Nanobody variants against a DUF7674 domain-containing protein

The surface this nanobody covers is mostly helical, with aromatic side chains lying among polar and acidic ones. It belongs to the target, a DUF7674 domain-containing protein from Bacillaceae.

Target sequence: MITKQNVIPLLKEACPSFEPSEEVDLNDKDELQHELSRVAGHLISLEYNGQLQREPDVFEAIEQLYIEGEADVKEAVTTGLFQAMHEMIIDQQISPEEIGMLLKPHSLKWWKTIDHFSENSGEQ

Starting nanobody: EVQLVESGGGLVQPGRSLTLSCAASGFTLSTLFVGWYRQAPGKQRELVAAITGNRINYADSVKGRFTISRDNAKNSIYLQMNSLRPEDTALYYCAAFSPRSLALYWGQGTQVTVSS

Predicted starting complex, target first:
């Protein structure tokens, strides 16, 4: 099982261009959630520049967080990473489907679940 | 056992109001994503209103007329529907999602019929 302390290191290993914050308590729910929102911003920046599809290791890492993560990890990825990404794609006029095409099966299911709770997605 | 149970549906005249309730048993709603969906005959299920963290979202067709709320003491969510129109006729579902357990719960639905 993957624990909260391992989330950011795993994502950094999968996406070396991400620069983790210094002096973050990864066991603190709010600090981990905020750091994951920084990961979200980095990934959406890569998508805006047409580079995210060239980072397959990051999608495998997100998939493993959903498969092997403890409950706190799953919650953090959902509320800190995916919810933040979903909000950012609205501002950038990126469709949820464009992100979803890059995700593995377990993470895609939960990405779509968040999308179903959003009125403003405008998808079809 | 985990359940969501809707109540409060019925037949109402256009322009009237109706309050739907959804009570959860077997789990606590206070930290979950919660929402109301509806499905009219021959149409796809659509979001009506949702509470996701600190955000409240409404479908454009119901903004200003419908209000979602949560009462943590009663472990329930509500949909206040004002100024009802015939196009609001649908089966209304309560839904809850737990990001910790990755569990999605649906109620069985309550029918709202707005007839002129």
């Amino acid at each position: 099982m993957i624990t909260k302390q391992n989330v950011i290191p795993l994502l950094k290993e999968a996406c070396p261009s991400f620069e983790p914050s210094e002096e973050v308590d990864l066991n603190d729910k709010d600090e981990l959630q905020h750091e994951l929102s920084r990961v979200a911003g980095h990934l959406i920046s890569l998508e805006y520049n047409g580079q995210l599809q060239r980072e397959p290791d990051v999608f495998e890492a997100i998939e493993q967080l959903y498969i092997e993560g403890e409950a706190d990890v799953k919650e953090a990825v959902t509320t800190g990473l995916f919810q933040a990404m979903h909000e950012m794609i609205i501002d950038q006029q990126i469709s949820p489907e464009e992100i979803g095409m890059l995700l593995k099966p377990h993470s895609l299911k939960w990405w779509k679940t968040i999308d179903h709770f959003s009125e403003n997605s405008g998808e079809q | 056992e985990v359940q969501l149970v809707e109540s409060g549906g019925g037949l109402v005249q256009p322009g009237r109001s109706l309050t739907l309730s959804c009570a959860a048993s077997g789990f606590t709603l206070s930290t979950l994503f919660v929402g109301w969906y509806r499905q009219a005959p021959g149409k796809q299920r659509e979001l009506v209103a949702a509470i996701t963290g600190n955000r409240i979202n409404y479908a454009d067709s119901v903004k200003g007329r419908f209000t979602i709320s949560r009462d943590n003491a009663k472990n329930s969510i509500y949909l206040q529907m004002n100024s009802l129109r015939p196009e609001d006729t649908a089966l209304y579902y309560c839904a809850a999602f737990s990001p910790r357990s990755l569990a999605l719960y649906w109620g069985q639905g309550t029918q709202v019929t707005v007839s002129s």

All structures and outcomes here are computed predictions, plausible but unverified by measurement. Numbering runs sequentially along each chain and follows no antibody scheme. Substitutions are always in the binder, and each trial modifies the best design so far and is compared with it.

Problem: Y58H changes a CDR2 residue with no steady target contact. P99Y replaces a CDR3 proline that rests on target E75, T78 and T79 and shares a backbone hydrogen bond with E75. Is this variant predicted to bind more strongly?

Solution: No, predicted binding is far weaker, and the binder has no reliable placement. Tyrosine may be too bulky for the proline's site, though either substitution could be responsible.

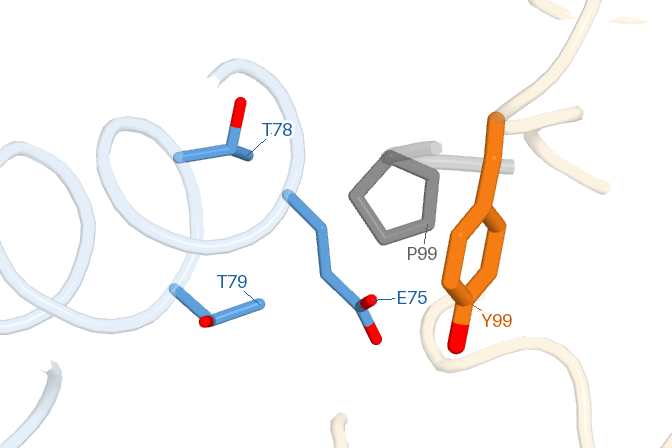
P99Y laid onto the earlier pose, with the old side chain gray, the new one orange and target E75, T78 and T79 blue. The close-ups each come from a single predicted structure, whose polar contacts are dashed; the text goes by what most predictions agree on, which may be fewer bonds.

Problem: In CDR1, F33 lies against target T79, I114 and F117, while V34 only grazes F117. Are F33I and V34L bad news for binding?

Solution: No, the prediction is neutral, and the starting design stays. I33 keeps only target F117, and binder P99 loses its backbone hydrogen bond. Binder Y37 and L47 gain contact with F117, which may compensate.

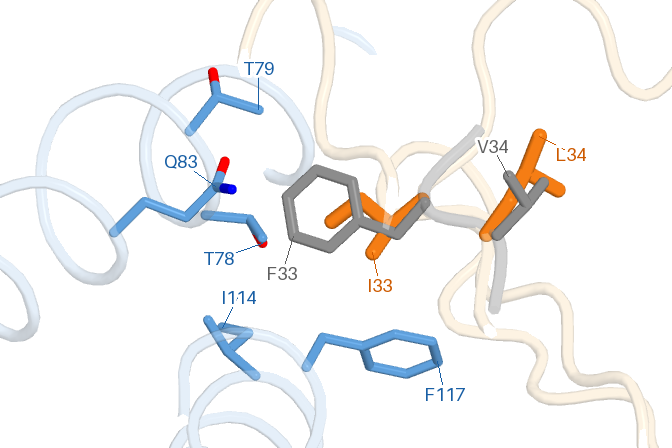
F33I and V34L beside target T79, I114 and F117.

Problem: V34L, at the edge of target F117, is paired with L102E, which replaces a CDR3 leucine nestled against target Y66, K74 and W110. Does this undermine the best design so far?

Solution: Yes, predicted binding falls sharply, with no dependable pose. Since V34L is tolerated in the previous trial, the likelier cause is a charged glutamate where leucine covers aromatic rings.

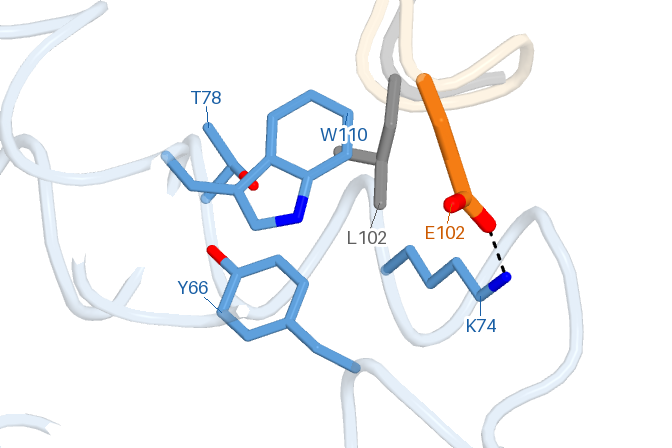
L102E beside target Y66, K74 and W110.

Problem: I56T in CDR2 and S101E in CDR3 alter residues that make no lasting contact with the target. Is stronger binding predicted?

Solution: Yes, modelled binding improves, and both are carried forward. Neither new residue holds a target contact, and binder P99 loses its backbone hydrogen bond to target E75, so the contacts do not explain the gain.

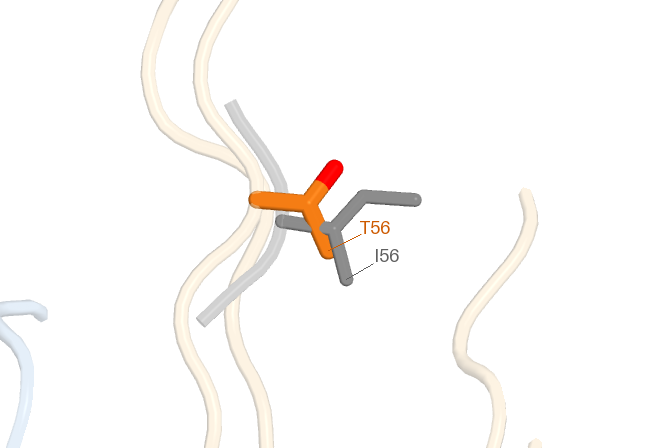
I56T, with no target residue near enough to draw.

Problem: Binder F33 now touches target T79 and F117, and A50 in CDR2 meets F117 in the starting design. Do F33P and A50D spell trouble?

Solution: Yes, expected binding suffers badly, and no clear pose emerges. Proline may distort CDR1, and aspartate may bury a charge against the ring of target F117. The trial cannot separate these effects.

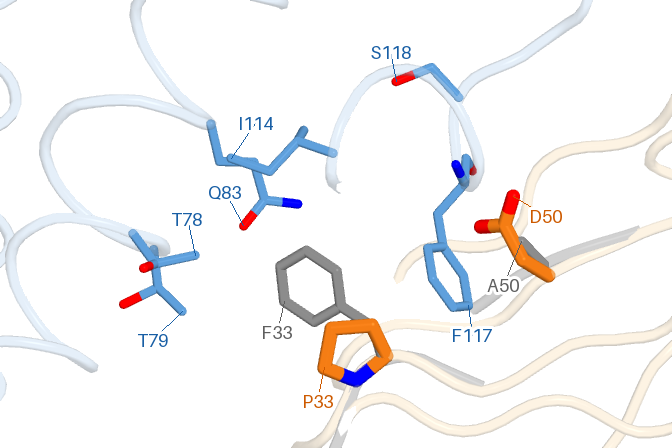
F33P and A50D laid onto the earlier pose, near target T79, I114 and F117.

Problem: N57 in CDR2 hydrogen-bonds to the backbone of target F117, and F97 in CDR3 sits against target W110, T113 and F117. Do N57P and F97Q undercut this interface?

Solution: Yes, severely, according to the prediction. The pose shifts, P57 meets target E119 without the old hydrogen bond, and Q97 loses target W110. Binder L102 trades target Y66 and K74 for K109. Losing both a ring and a hydrogen bond probably loosens the binder's seating.

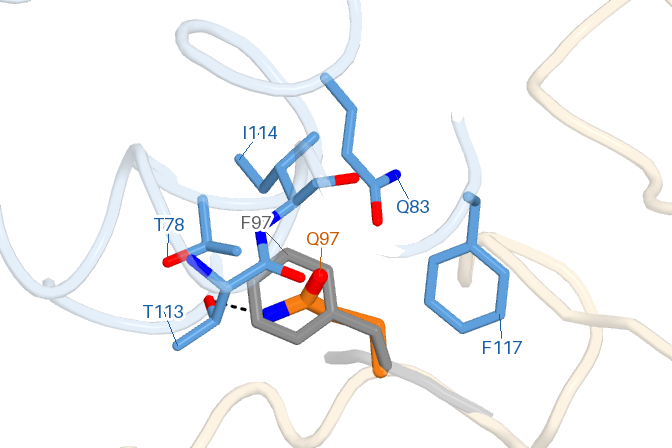
F97Q near target T113, I114 and F117, with the old binder laid onto the new pose.

Problem: F33Y adds a hydroxyl to the ring touching target T79 and F117. R100K replaces a CDR3 arginine that touches target A71 and forms salt bridges with D72 and E75. Should the variant bind more tightly?

Solution: No, it is predicted to bind more weakly. Y33 gains a hydrogen bond to target Q83, but K100, though still against target A71 and E75, loses the salt bridges. Arginine's broad charged group may span these acids better than lysine's amine.

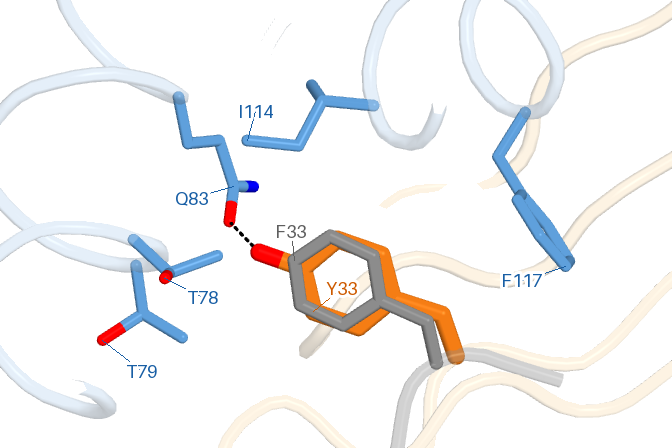
F33Y beside target T79, Q83 and F117.

Problem: A59 in CDR2 just brushes target N120, while binder F97 contacts target W110, T113 and F117. Are A59Q and F97S bad news?

Solution: Yes, computed binding drops steeply and the placement becomes uncertain. F97S is the likelier cause, since a small polar serine cannot cover the surface that a phenyl ring does.

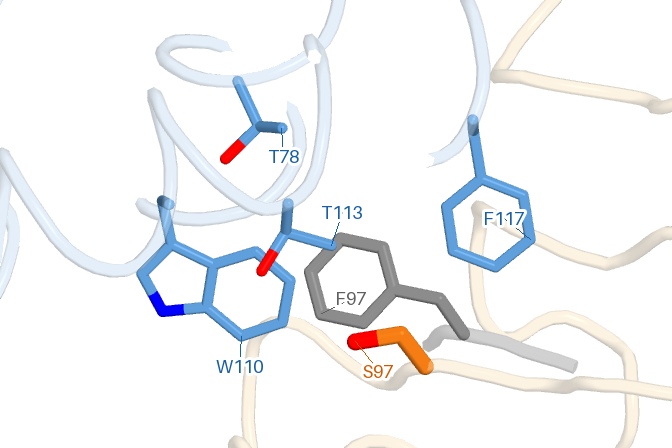
F97S beside target W110, T113 and F117.

Problem: In CDR2, R55 forms a salt bridge with target E87, and N57 hydrogen-bonds to the backbone of target F117. Do R55E and N57F undermine that arrangement?

Solution: Yes, predicted binding weakens. E55 puts a negative charge near target E87, and F57 leans on target S118 without the hydrogen bond. Repulsion and the missing bond may both contribute.

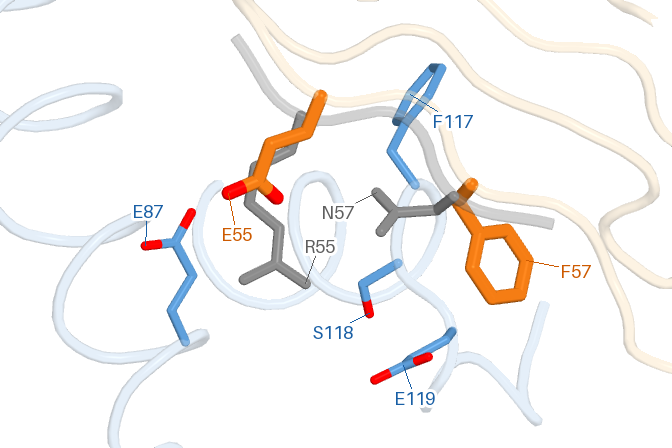
R55E and N57F beside target E87, F117 and S118.

Problem: L32A shortens a CDR1 residue with no steady target contact. T52V replaces a CDR2 threonine that hydrogen-bonds to target Q83 and touches F117. Is this pair predicted to bind more strongly?

Solution: Yes, predicted binding rises, and both are kept. V52 rests on target Q83 and F117, binder T31 gains a hydrogen bond to target E75, and binder Y37 bonds to the side chain of target H116 in place of its backbone. Valine, shaped like threonine but nonpolar, may suit the neighboring ring, though L32A could also help by resettling CDR1.

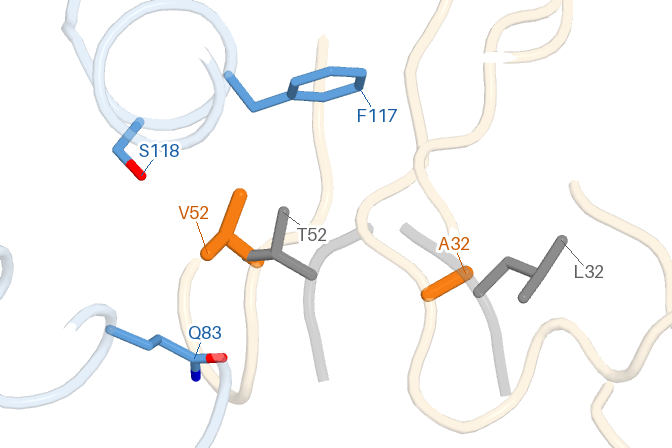
T52V and L32A with target Q83, F117 and S118.

Problem: T31W and F97W put tryptophans where the binder hydrogen-bonds to target E75 and where it meets target W110, T113 and F117. Is that bad for binding?

Solution: Yes, the prediction is far worse, with no trustworthy pose. The larger rings may crowd either site, and the threonine's hydroxyl is gone.

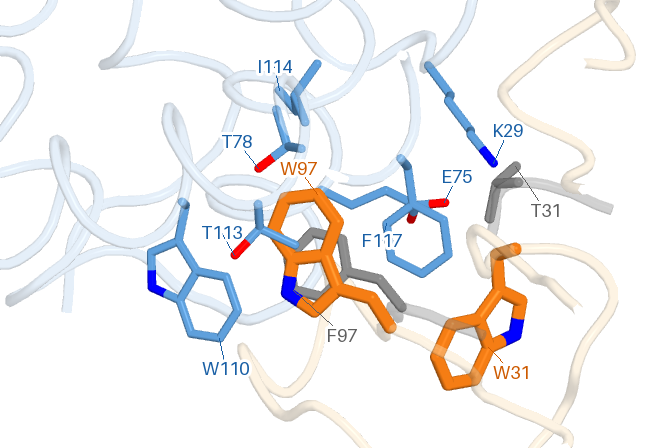
T31W and F97W with target E75, W110, T113 and F117.

Problem: V52T restores threonine against target Q83 and F117, while R100Y replaces the arginine paired with target D72 and E75. Does this set back the best design so far?

Solution: Yes, modelled binding declines. T52 touches only target F117, and Y100 lies on target A71, D72 and E75 without salt bridges. Lost charge pairing is a plausible cause, as with lysine, but the reversion may share the blame.

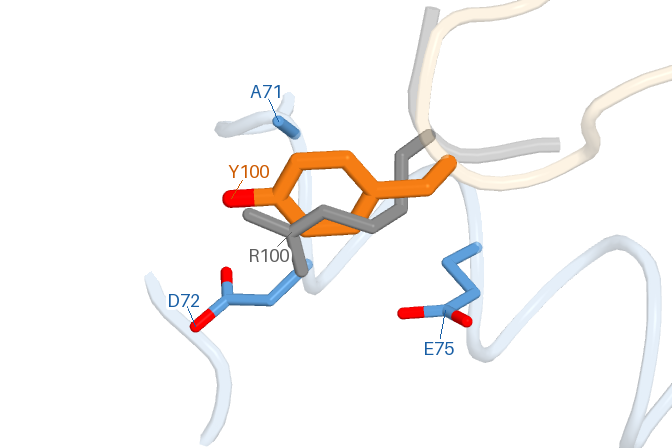
R100Y beside target A71, D72 and E75.

Problem: Binder V34 skims target F117, while binder R55 touches target E87 and now forms its salt bridge with D91. Are V34D and R55Q expected to strengthen binding?

Solution: No, predicted binding is much weaker, and the pose is unresolved. Glutamine gives up the positive charge, while aspartate may disturb the nanobody's fold at a position that probably faces inward.

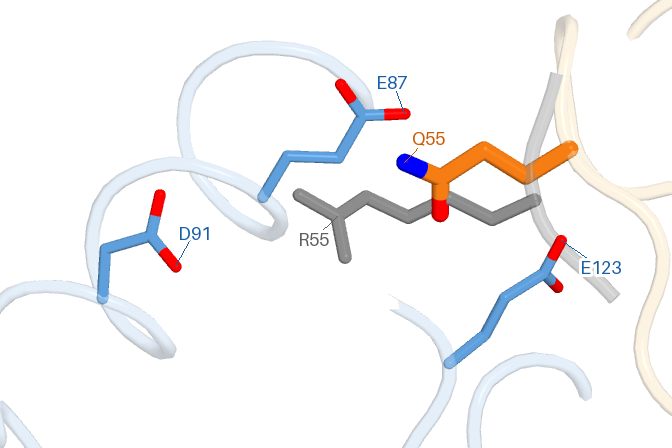
R55Q near target E87 and D91.

Problem: L104 in CDR3 lies against target F117. Is L104M alone bad news?

Solution: No, it is good news: predicted binding rises, and the substitution is kept. M104 touches the same target residue, so the gain may come from flexible methionine fitting the ring better than branched leucine.

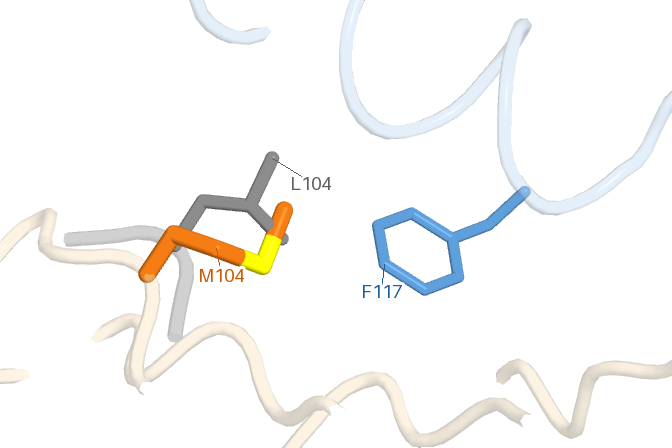
L104M beside target F117.

Problem: T31S trims the residue hydrogen-bonded to target E75, and F97Y adds a hydroxyl to the ring against target W110, T113 and F117. Do they undermine the fit?

Solution: Yes, computed binding is weaker. Both new residues keep the same partners, so the contacts offer no explanation. A partly buried tyrosine hydroxyl is one possible cost.

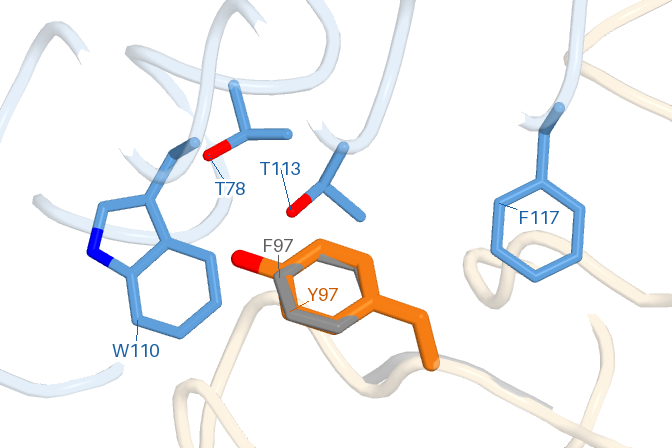
F97Y beside target T78, W110, T113 and F117.

Problem: Binder F33 now meets target T78, I114 and F117, and binder F97 covers target W110, T113 and F117. Do F33Y and F97E give stronger predicted binding?

Solution: No, it is predicted to be far weaker, with no settled pose. F33Y retains a pose in its earlier trial, which points toward the cost of burying glutamate among aromatic side chains.

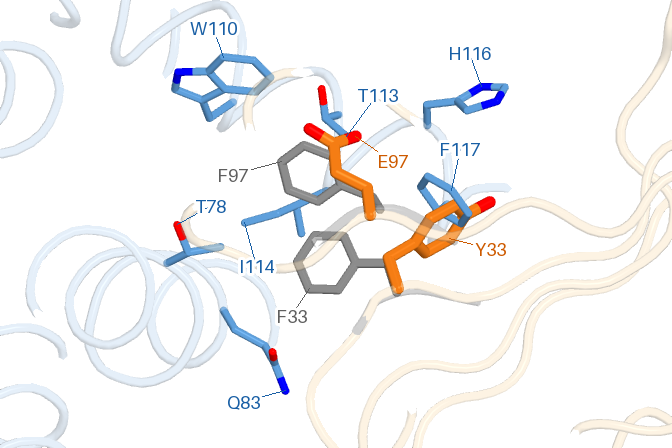
F33Y and F97E laid onto the earlier pose, near target T78, W110, I114 and F117.

Problem: Binder Y58 lightly brushes target N120 and Q124, and S98 in CDR3 has no steady target partner. Do Y58D and S98V hurt binding?

Solution: No, predicted binding improves, and both are carried forward. D58 only grazes target N120, V98 has no steady contact, and binder R100 loses its salt bridge to target E75. These contacts leave the improvement unexplained.

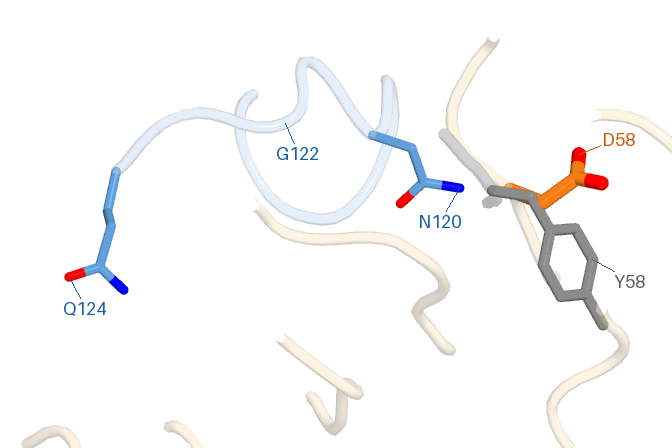
Y58D near target N120, G122 and Q124.

Problem: R55Y replaces the arginine beside target E87 and D91, and F97R replaces the ring on target W110, T113 and F117. Does this undermine the best design so far?

Solution: Yes, expected binding falls greatly, and the binder cannot be placed with confidence. The pair probably mismatches both sites, removing positive charge from an acidic patch and adding it to a largely nonpolar one.

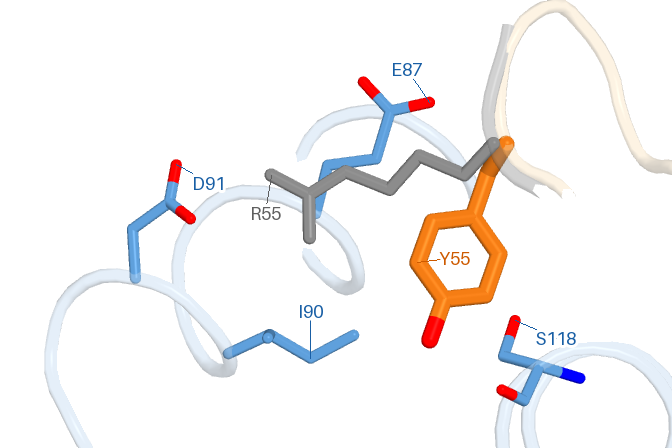
R55Y laid onto the earlier pose, near target E87, I90 and D91.

Problem: F97L changes the contact with target W110, T113 and F117, and P99V changes the one with target E75, T78 and T79. Is the variant predicted to bind more strongly?

Solution: No, modelled binding is far weaker. L97 loses target T113 and V99 loses target T79. Binder T31 also lets go of target E75, and binder R100 loses its salt bridge to target D72. Both replacements are hydrophobic, which suggests that ring shape or loop stiffness matters too.

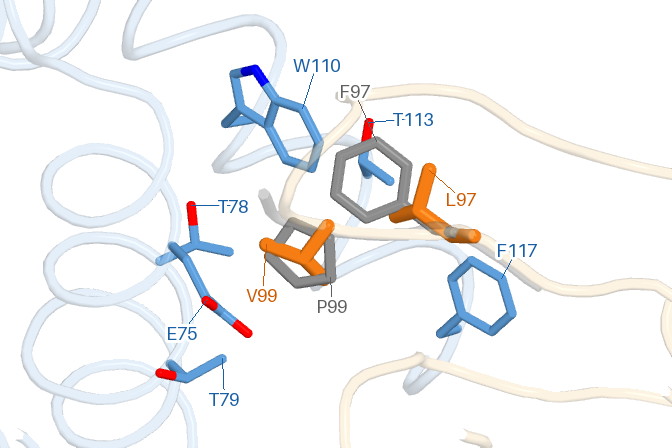
F97L and P99V with target E75, T78, T79, W110, T113 and F117.

The best design overall comes from the Y58D and S98V trial and also carries L32A, T52V, I56T, S101E and L104M. It is predicted to bind far better than the start, with a confidently modelled interface.

Final nanobody: EVQLVESGGGLVQPGRSLTLSCAASGFTLSTAFVGWYRQAPGKQRELVAAIVGNRTNDADSVKGRFTISRDNAKNSIYLQMNSLRPEDTALYYCAAFVPRELAMYWGQGTQVTVSS

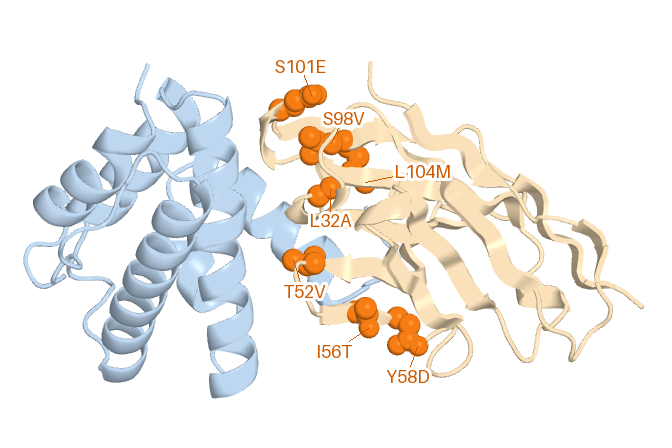
The final complex, with the target pale blue, the binder pale orange and side chains that differ from the start as orange spheres.

The predictions favor a binder that covers target W110 and F117 with well-fitting nonpolar side chains. Phenylalanine is preferred at binder position 97: every replacement fares worse, although each comes with a second substitution. Around it, the favored binder has P99 against target E75, T78 and T79, L102 against target Y66 and W110, and F33, A50, V52 and M104 around target F117. Only the methionine's benefit is isolated, and position 33 tolerates isoleucine alongside V34L.

At the polar edges, the predictions favor binder arginines at 55 and 100, facing target E87 and D91 and target D72 and E75 respectively. Binder T31, Y37 and N57 add hydrogen bonds to target E75, H116 and the S118 backbone. Positions with little direct contact are also worth varying, since gains appear there too. The predictions argue against giving up those arginines, putting charge on the aromatic patch, or changing the shapes of binder F97 and P99.